The target was DEBR0S1_16380g1_1 from Brettanomyces, possibly a single domain of that protein.

Target sequence: MSGRQDLQTQYNTYQQQIQDLSEKLVQIDSDLHEHEVVVATLRNLPENRRCWRMVDSCLVEMSCKDAVAALSSAITGMKKSTKRMSDEVGKKREEFTQWKQKNNVRIVRAE

Starting minibinder sequence: MTEKELIRKALRVKRAFQSVLNIVPGPSKDENATLEEVMEFVDEAQKKVDEKHEELVAKLKAGELSDEELEKEIEEFREKMRKKLLSGN

Predicted complex (target, then binder):
Amino acid sequence: MSGRQDLQTQYNTYQQQIQDLSEKLVQIDSDLHEHEVVVATLRNLPENRRCWRMVDSCLVEMSCKDAVAALSSAITGMKKSTKRMSDEVGKKREEFTQWKQKNNVRIVRAE
Amino acid sequence: MTEKELIRKALRVKRAFQSVLNIVPGPSKDENATLEEVMEFVDEAQKKVDEKHEELVAKLKAGELSDEELEKEIEEFREKMRKKLLSGN
Repeated sequence: MSGRQDLQTQYNTYQQQIQDLSEKLVQIDSDLHEHEVVVATLRNLPENRRCWRMVDSCLVEMSCKDAVAALSSAITGMKKSTKRMSDEVGKKREEFTQWKQKNNVRIVRAE
Repeated sequence: MTEKELIRKALRVKRAFQSVLNIVPGPSKDENATLEEVMEFVDEAQKKVDEKHEELVAKLKAGELSDEELEKEIEEFREKMRKKLLSGN
């Protein structure tokens, strides 16, 4: 019975899942950084200054105060998502390590 | 670089650049600006984003950017666009 093909498929699946989660984490961290820089700038402006937020290719006018609130809420959500994704990456890596040990997997490099 | 890897990096650049366009705030340089004038300002910013995205994708395809150079290019361009968009100029 050829279990090697099943193991290779599982190996590739683990690698792809970990890579996908890690890339999403990088993307959220990048967005988080941008939001933090913008909020810091907006906090120095009068609360009643006009701002426009891009929502689904539409500009929505709001006060600077409301923009800060919206961005701060988004920052909080992104921090929670970052924490959850970081934990999930860690769990997936641990699963992968245990899976490799259980199956005595030696990696065959695919061309 | 594989085609799949190129597509991933191109999408990452696109998302990083689109995040700069989420807020077009001001100091309100022109308190009388209409929504249409603000949209034109954003549309011109979008053109610059698209051009820079194409430039970076071409360099990635040619193997002319390391990952560190790509990150530096992304941050420098975002800073330039952020400065333009936040100032209302």

Every structure and every statement about binding below came from computational prediction, not from measurement.

The first variant introduced N22→M and N89→D into the starting binder, which served as the initial template. N22, in helix 1, had formed a backbone hydrogen bond with target M54, while the C-terminal N89 had no steady contact. Relative to the template, predicted binding persisted essentially unchanged. M22 kept the backbone bond and packed against target E34, H35 and V38, and D89 found no partner. These added contacts brought no evident net benefit, and the template was retained.

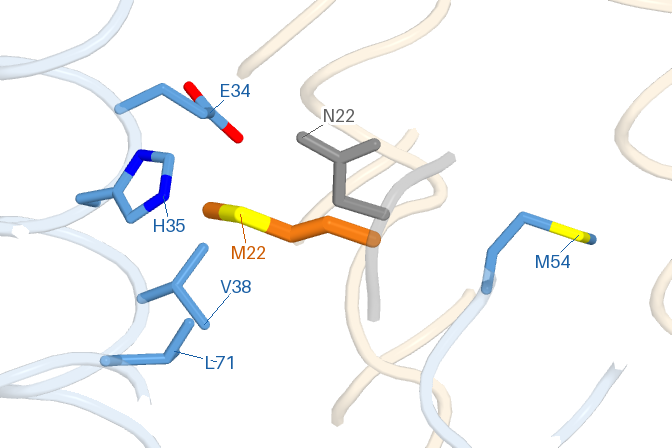
N22→M (old side chain gray, new orange) with target E34, H35, V38 and M54 (blue). Here and below, any dashes link polar atoms that lie close in one sampled model; the text follows the consensus of the predictions, so the two can differ.

The next variant combined L21→K and V24→Q. L21 had only grazed target M54, and V24, in the following loop, had paired its backbone with target strand residue W52. The variant was classified as reducing predicted affinity. K21 remained peripheral, and Q24 lay against target W52 and R53 but lost the backbone hydrogen bond. Valine favors an extended backbone, so replacing it may have loosened the strand pairing.

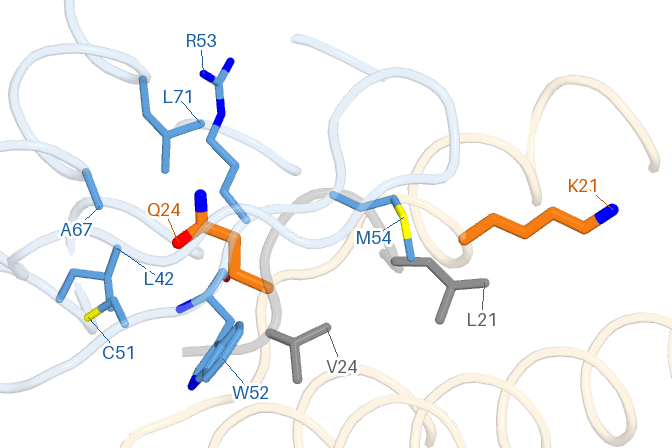
V24→Q and L21→K with target W52, R53 and M54.

L35→F was tested with R82→K. L35, in helix 2, had rested on target L59, while R82, in helix 3, had formed a salt bridge with target E34 and touched target V37. The mutations probably left the binder binding far less tightly, as modelled. No reliable pose emerged, so new contacts could not be assigned. A bulkier ring or a shorter cation with fewer hydrogen-bond donors could each have been responsible.

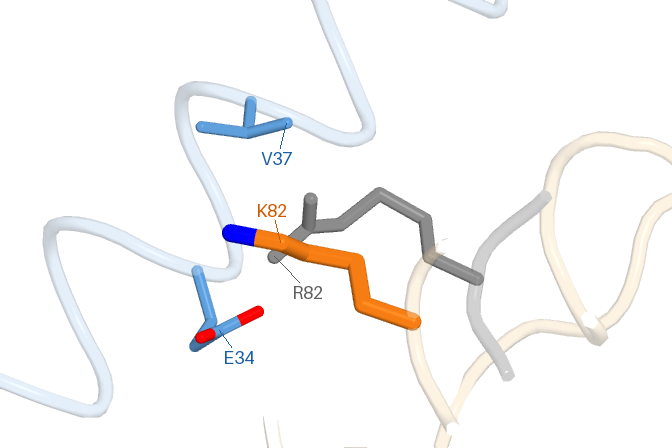
R82→K with target E34 and V37.

R8→H and V20→K both altered helix 1. R8 had packed against target E23 and formed a salt bridge with it, and V20 had lain at the edge of target E34. Predicted binding deteriorated sharply, and the binder could not be placed with confidence. Histidine is short and mostly uncharged, making it a poor substitute in a salt bridge, although the lysine may also have contributed.

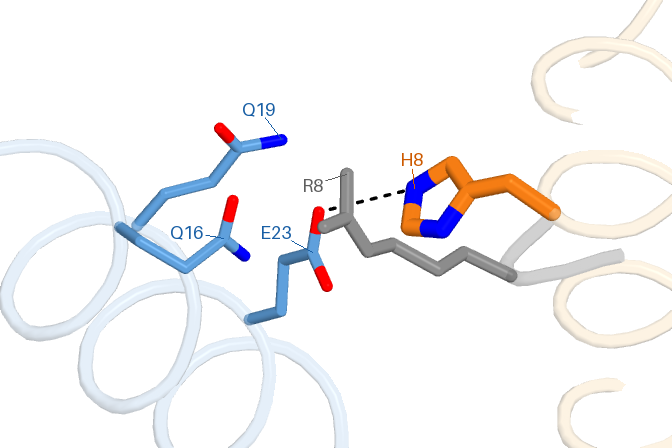
R8→H with target Q16, Q19 and E23.

Another variant paired L21→F, at the marginal contact with target M54, with R82→L, at the salt bridge to target E34. It was classed as affinity-reducing in the prediction. F21 stayed marginal, and L82 packed on target E34 and V37 without pairing charges. Binder R8 also lost its packing on target E23. The missing salt bridge plausibly outweighed gains elsewhere, which included one between binder E31 and target R49.

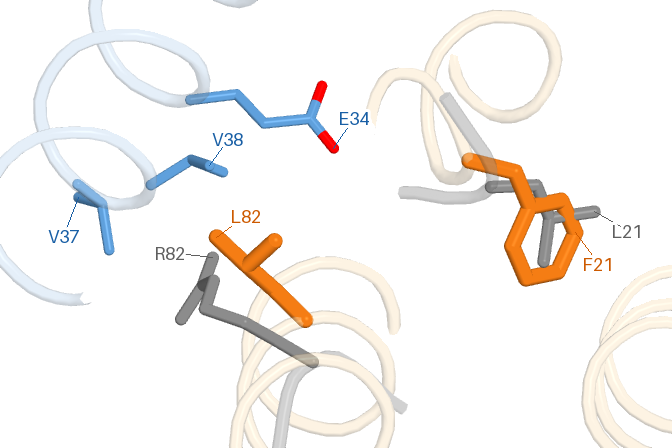
R82→L and L21→F with target E34, V37 and V38.

R8→I and R82→Q replaced the arginines that had paired with target E23 and E34, respectively. The resulting binder was expected to hold the target much less tightly. The prediction gave no trustworthy arrangement of the complex. Removing two charge pairs at once was a likely cause, though their shares could not be separated.

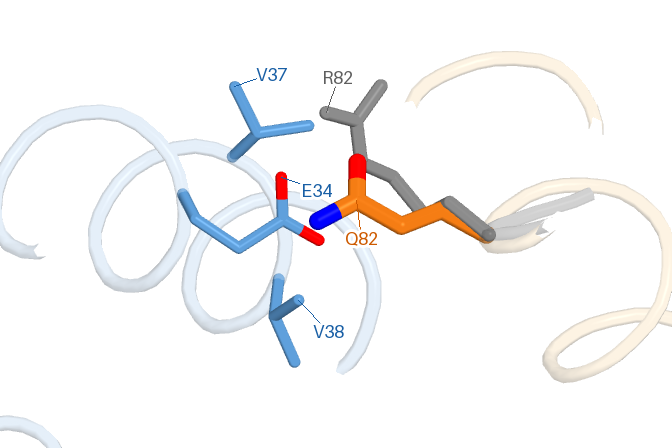
R82→Q, with the variant laid onto the earlier design's pose, beside target E34, V37 and V38.

R8→L was then combined with E31→I. R8 had engaged target E23, and loop residue E31 had made a backbone hydrogen bond to target R50. Relative to the template, modelled binding deteriorated. I31 preserved that bond, but L8 scarcely reached target E23, and binder L35 lost contact with target L59. The result suggested that a hydrocarbon side chain could not stand in for arginine opposite a carboxylate.

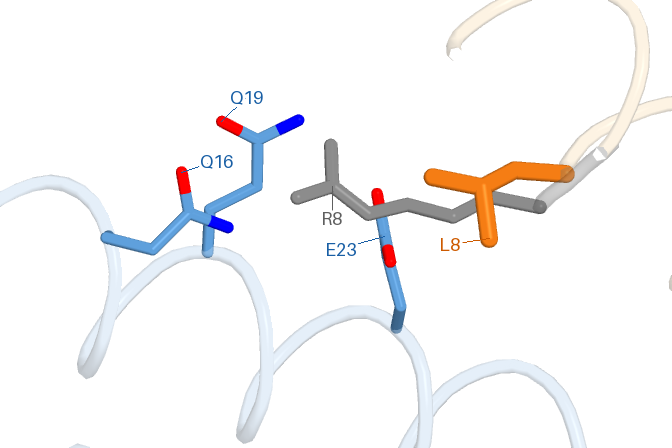
R8→L with target Q16, Q19 and E23.

R8→M and L35→I changed the partners of target E23 and L59. This variant was classified as lowering predicted affinity. M8 made no lasting contact, and I35 packed on target W52 in place of L59. Methionine is long and flexible like arginine, so its disengagement suggested that charge mattered at position 8, although the shift at position 35 may have added to the loss.

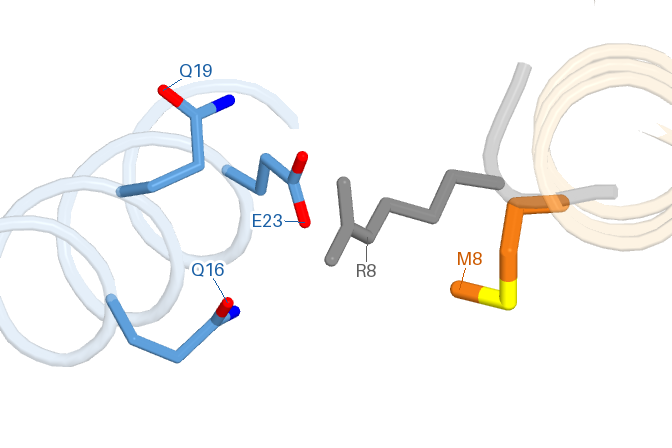
R8→M with target Q16, Q19 and E23.

P27→R and N32→Q altered two loop residues that had merely brushed target R49 and R50, respectively. The pair probably weakened binding, according to the model. Both new residues remained marginal, while binder G26 gained a backbone hydrogen bond with target R50 and binder L35 reached target W52. The contacts did not explain the decline; lost proline rigidity or added positive charge near the target arginines were possibilities.

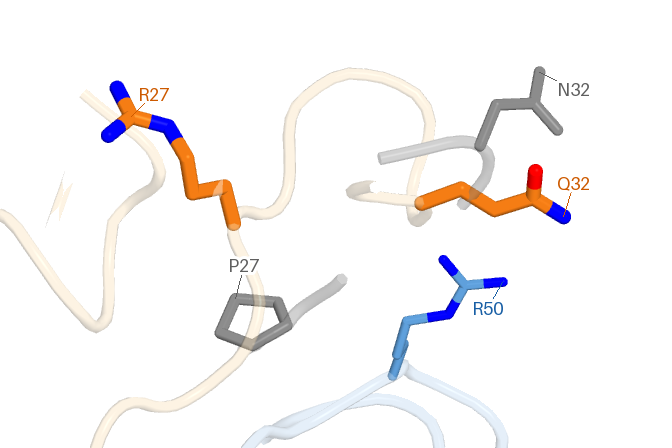
P27→R and N32→Q, with the old binder laid onto the new pose, beside target R50.

R8→H was next paired with R12→T. Along helix 1, R8 had formed its salt bridge with target E23 and R12 had packed on target V26. Predicted binding deteriorated. H8 touched and hydrogen-bonded to target E23 but made no salt bridge, and T12 left target V26 and only skimmed target Q27. The shorter side chains appeared to grip the target helix less well than the arginines.

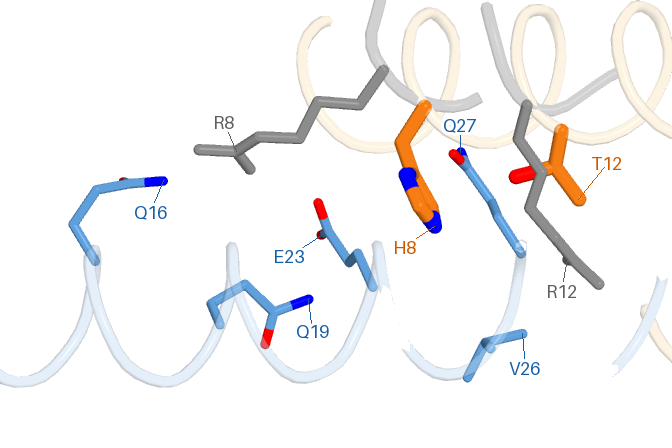
R8→H and R12→T with target E23, V26 and Q27.

P25→V was introduced with E51→K. Loop residue P25 had packed on target L42 and C51, while binder E51, in helix 2, had no stable contact. The variant was classed as enhancing predicted affinity and became the template. V25 packed on target L45 and R49, and binder K51 stayed off the interface. Binder I23 gained packing on target L42, and binder V20 and R78 on target E34. Valine may have let the loop settle more fully onto the target, though an indirect effect of the lysine was not excluded.

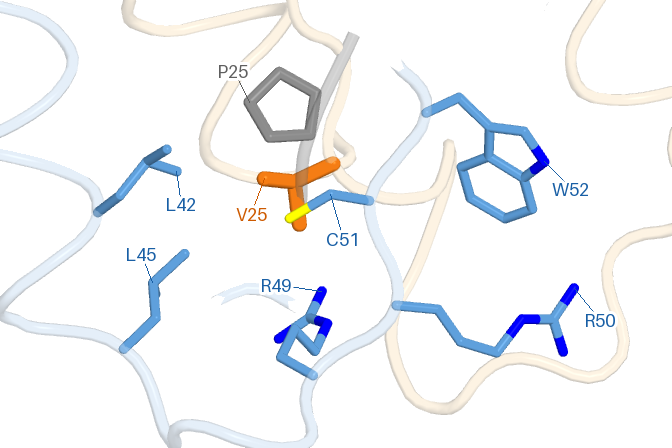
P25→V with target L42, L45, R49 and C51.

R15→Y and I23→M were made on this new template. R15, in helix 1, had packed on target Q27, and loop residue I23 had nestled among target V38, L42, R53 and L71. The mutations were expected to leave binding far weaker. Y15 hardly met target Q27, and M23 exchanged target L42 and R53 for E34 and H35. Binder N22 and V24 lost their backbone bonds to target M54 and W52, and binder V25 bonded to W52 instead. The unbranched methionine may have pulled the strand pairing out of register.

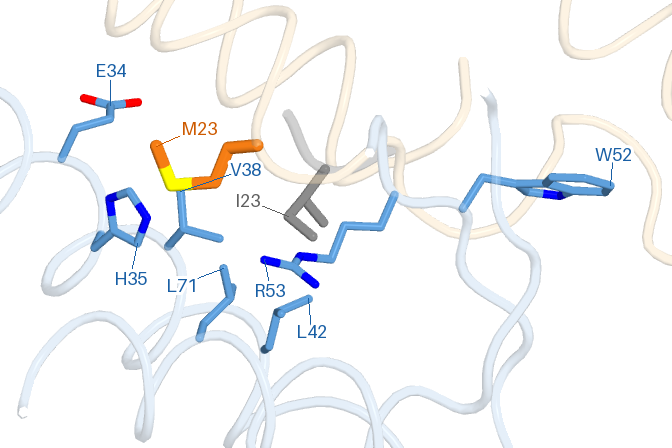
I23→M with target E34, H35, V38, L42 and L71.

G26→P was combined with N89→D. Loop residue G26 had been in only faint contact with target R49 and R50, and N89 had no consistent partner. Predicted binding improved, and this variant became the template. P26 packed on target W52 and made a backbone hydrogen bond to target R49, D89 formed a salt bridge with the same arginine, and binder V25 gained target C51. Proline may have stiffened the loop in a useful shape. D89 had found no partner in the first variant, so its pairing possibly depended on the remodelled loop, but neither mutation was tested alone.

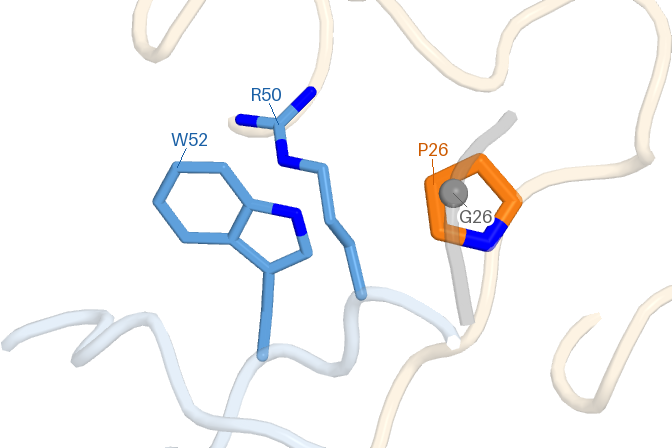
G26→P with target R50 and W52.

R78→E and L86→T followed. R78, in helix 3, had hydrogen-bonded to target S30 and formed a salt bridge with target E34, while L86, in the tail, had packed on target V38 and T41. The classification was a reduction in predicted affinity. E78 placed a negative charge close to target E34, T86 kept only a slight contact with target T41, and binder E75 lost its hydrogen bond to target H33. Charge repulsion and diminished nonpolar packing were both plausible causes.

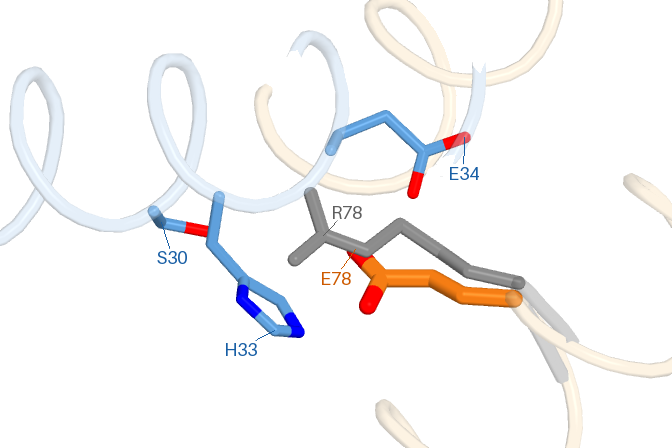
R78→E with target S30, H33 and E34.

S19→A was tested with I23→V. S19, in helix 1, had lightly touched target D31 and E34, and I23 had occupied the site formed by target V38, L42, R53 and L71. The binder probably bound about as tightly as before in the model, and the template was retained. A19 stayed peripheral, and V23 lost target R53 but kept the three aliphatic partners. A slightly smaller β-branched side chain seemed sufficient here.

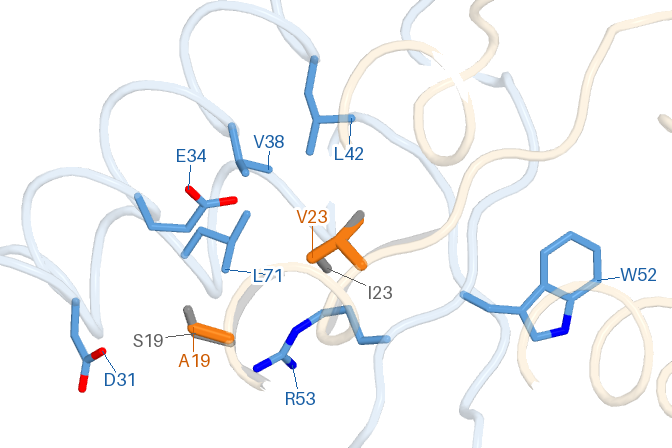
I23→V and S19→A with target E34, V38, L42 and L71.

I23→A and M39→A shortened the occupant of that same site and a helix 2 residue that had grazed target L59. Relative to the template, predicted binding deteriorated greatly. A39 remained marginal, and A23 made only glancing contact with target V38 and R53. Binder N22 and V24 again lost their backbone bonds, and binder V25 left target L45. Alanine was probably too small to anchor the loop, although the loss of M39 may also have mattered.

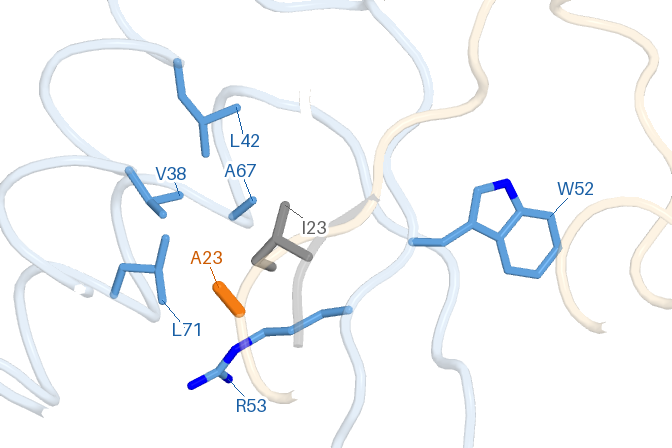
I23→A with target V38, L42, R53 and L71.

The best design overall carried P25→V, G26→P, E51→K and N89→D. It was predicted to bind far better than the starting design, and its interface was modelled with confidence.

Final sequence: MTEKELIRKALRVKRAFQSVLNIVVPPSKDENATLEEVMEFVDEAQKKVDKKHEELVAKLKAGELSDEELEKEIEEFREKMRKKLLSGD

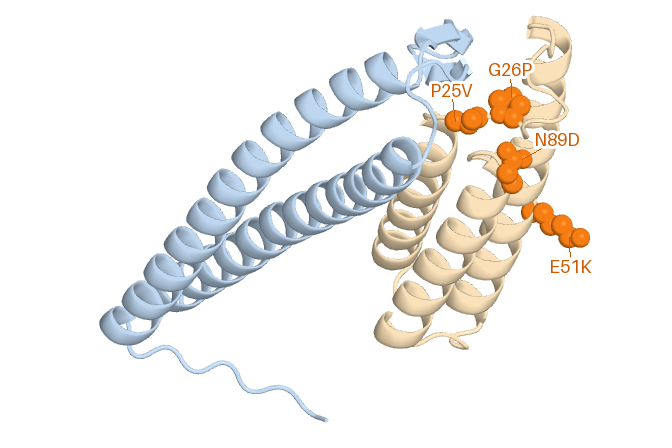
The whole final complex, with the target pale blue, the binder pale orange and the side chains that differ from the start as orange spheres.

Because mutations were always made in pairs, preferences at single positions remained inferences. The predictions favored a binder loop that paired with the target strand, through backbone bonds from N22 to target M54 and V24 to target W52. Between them, position 23 appeared to need a β-branched nonpolar residue, isoleucine or valine, against target V38, L42 and L71. Valine at 25 and proline at 26 suited the surface around target L45, R49, C51 and W52, with an acidic residue at 89 pairing with target R49. Nonpolar binder residues L35, V38 and V42 covered target W52 and L59, and binder L86 covered target V38 and T41.

Along the target helix, the predictions favored arginines: binder R8 opposite target D20 and E23, R15 on target Q27, and R78 and R82 around target E34. They disfavored variants that replaced these arginines, set an acid beside target E34, put alanine or methionine at position 23, or otherwise disturbed the backbone pairing with the strand.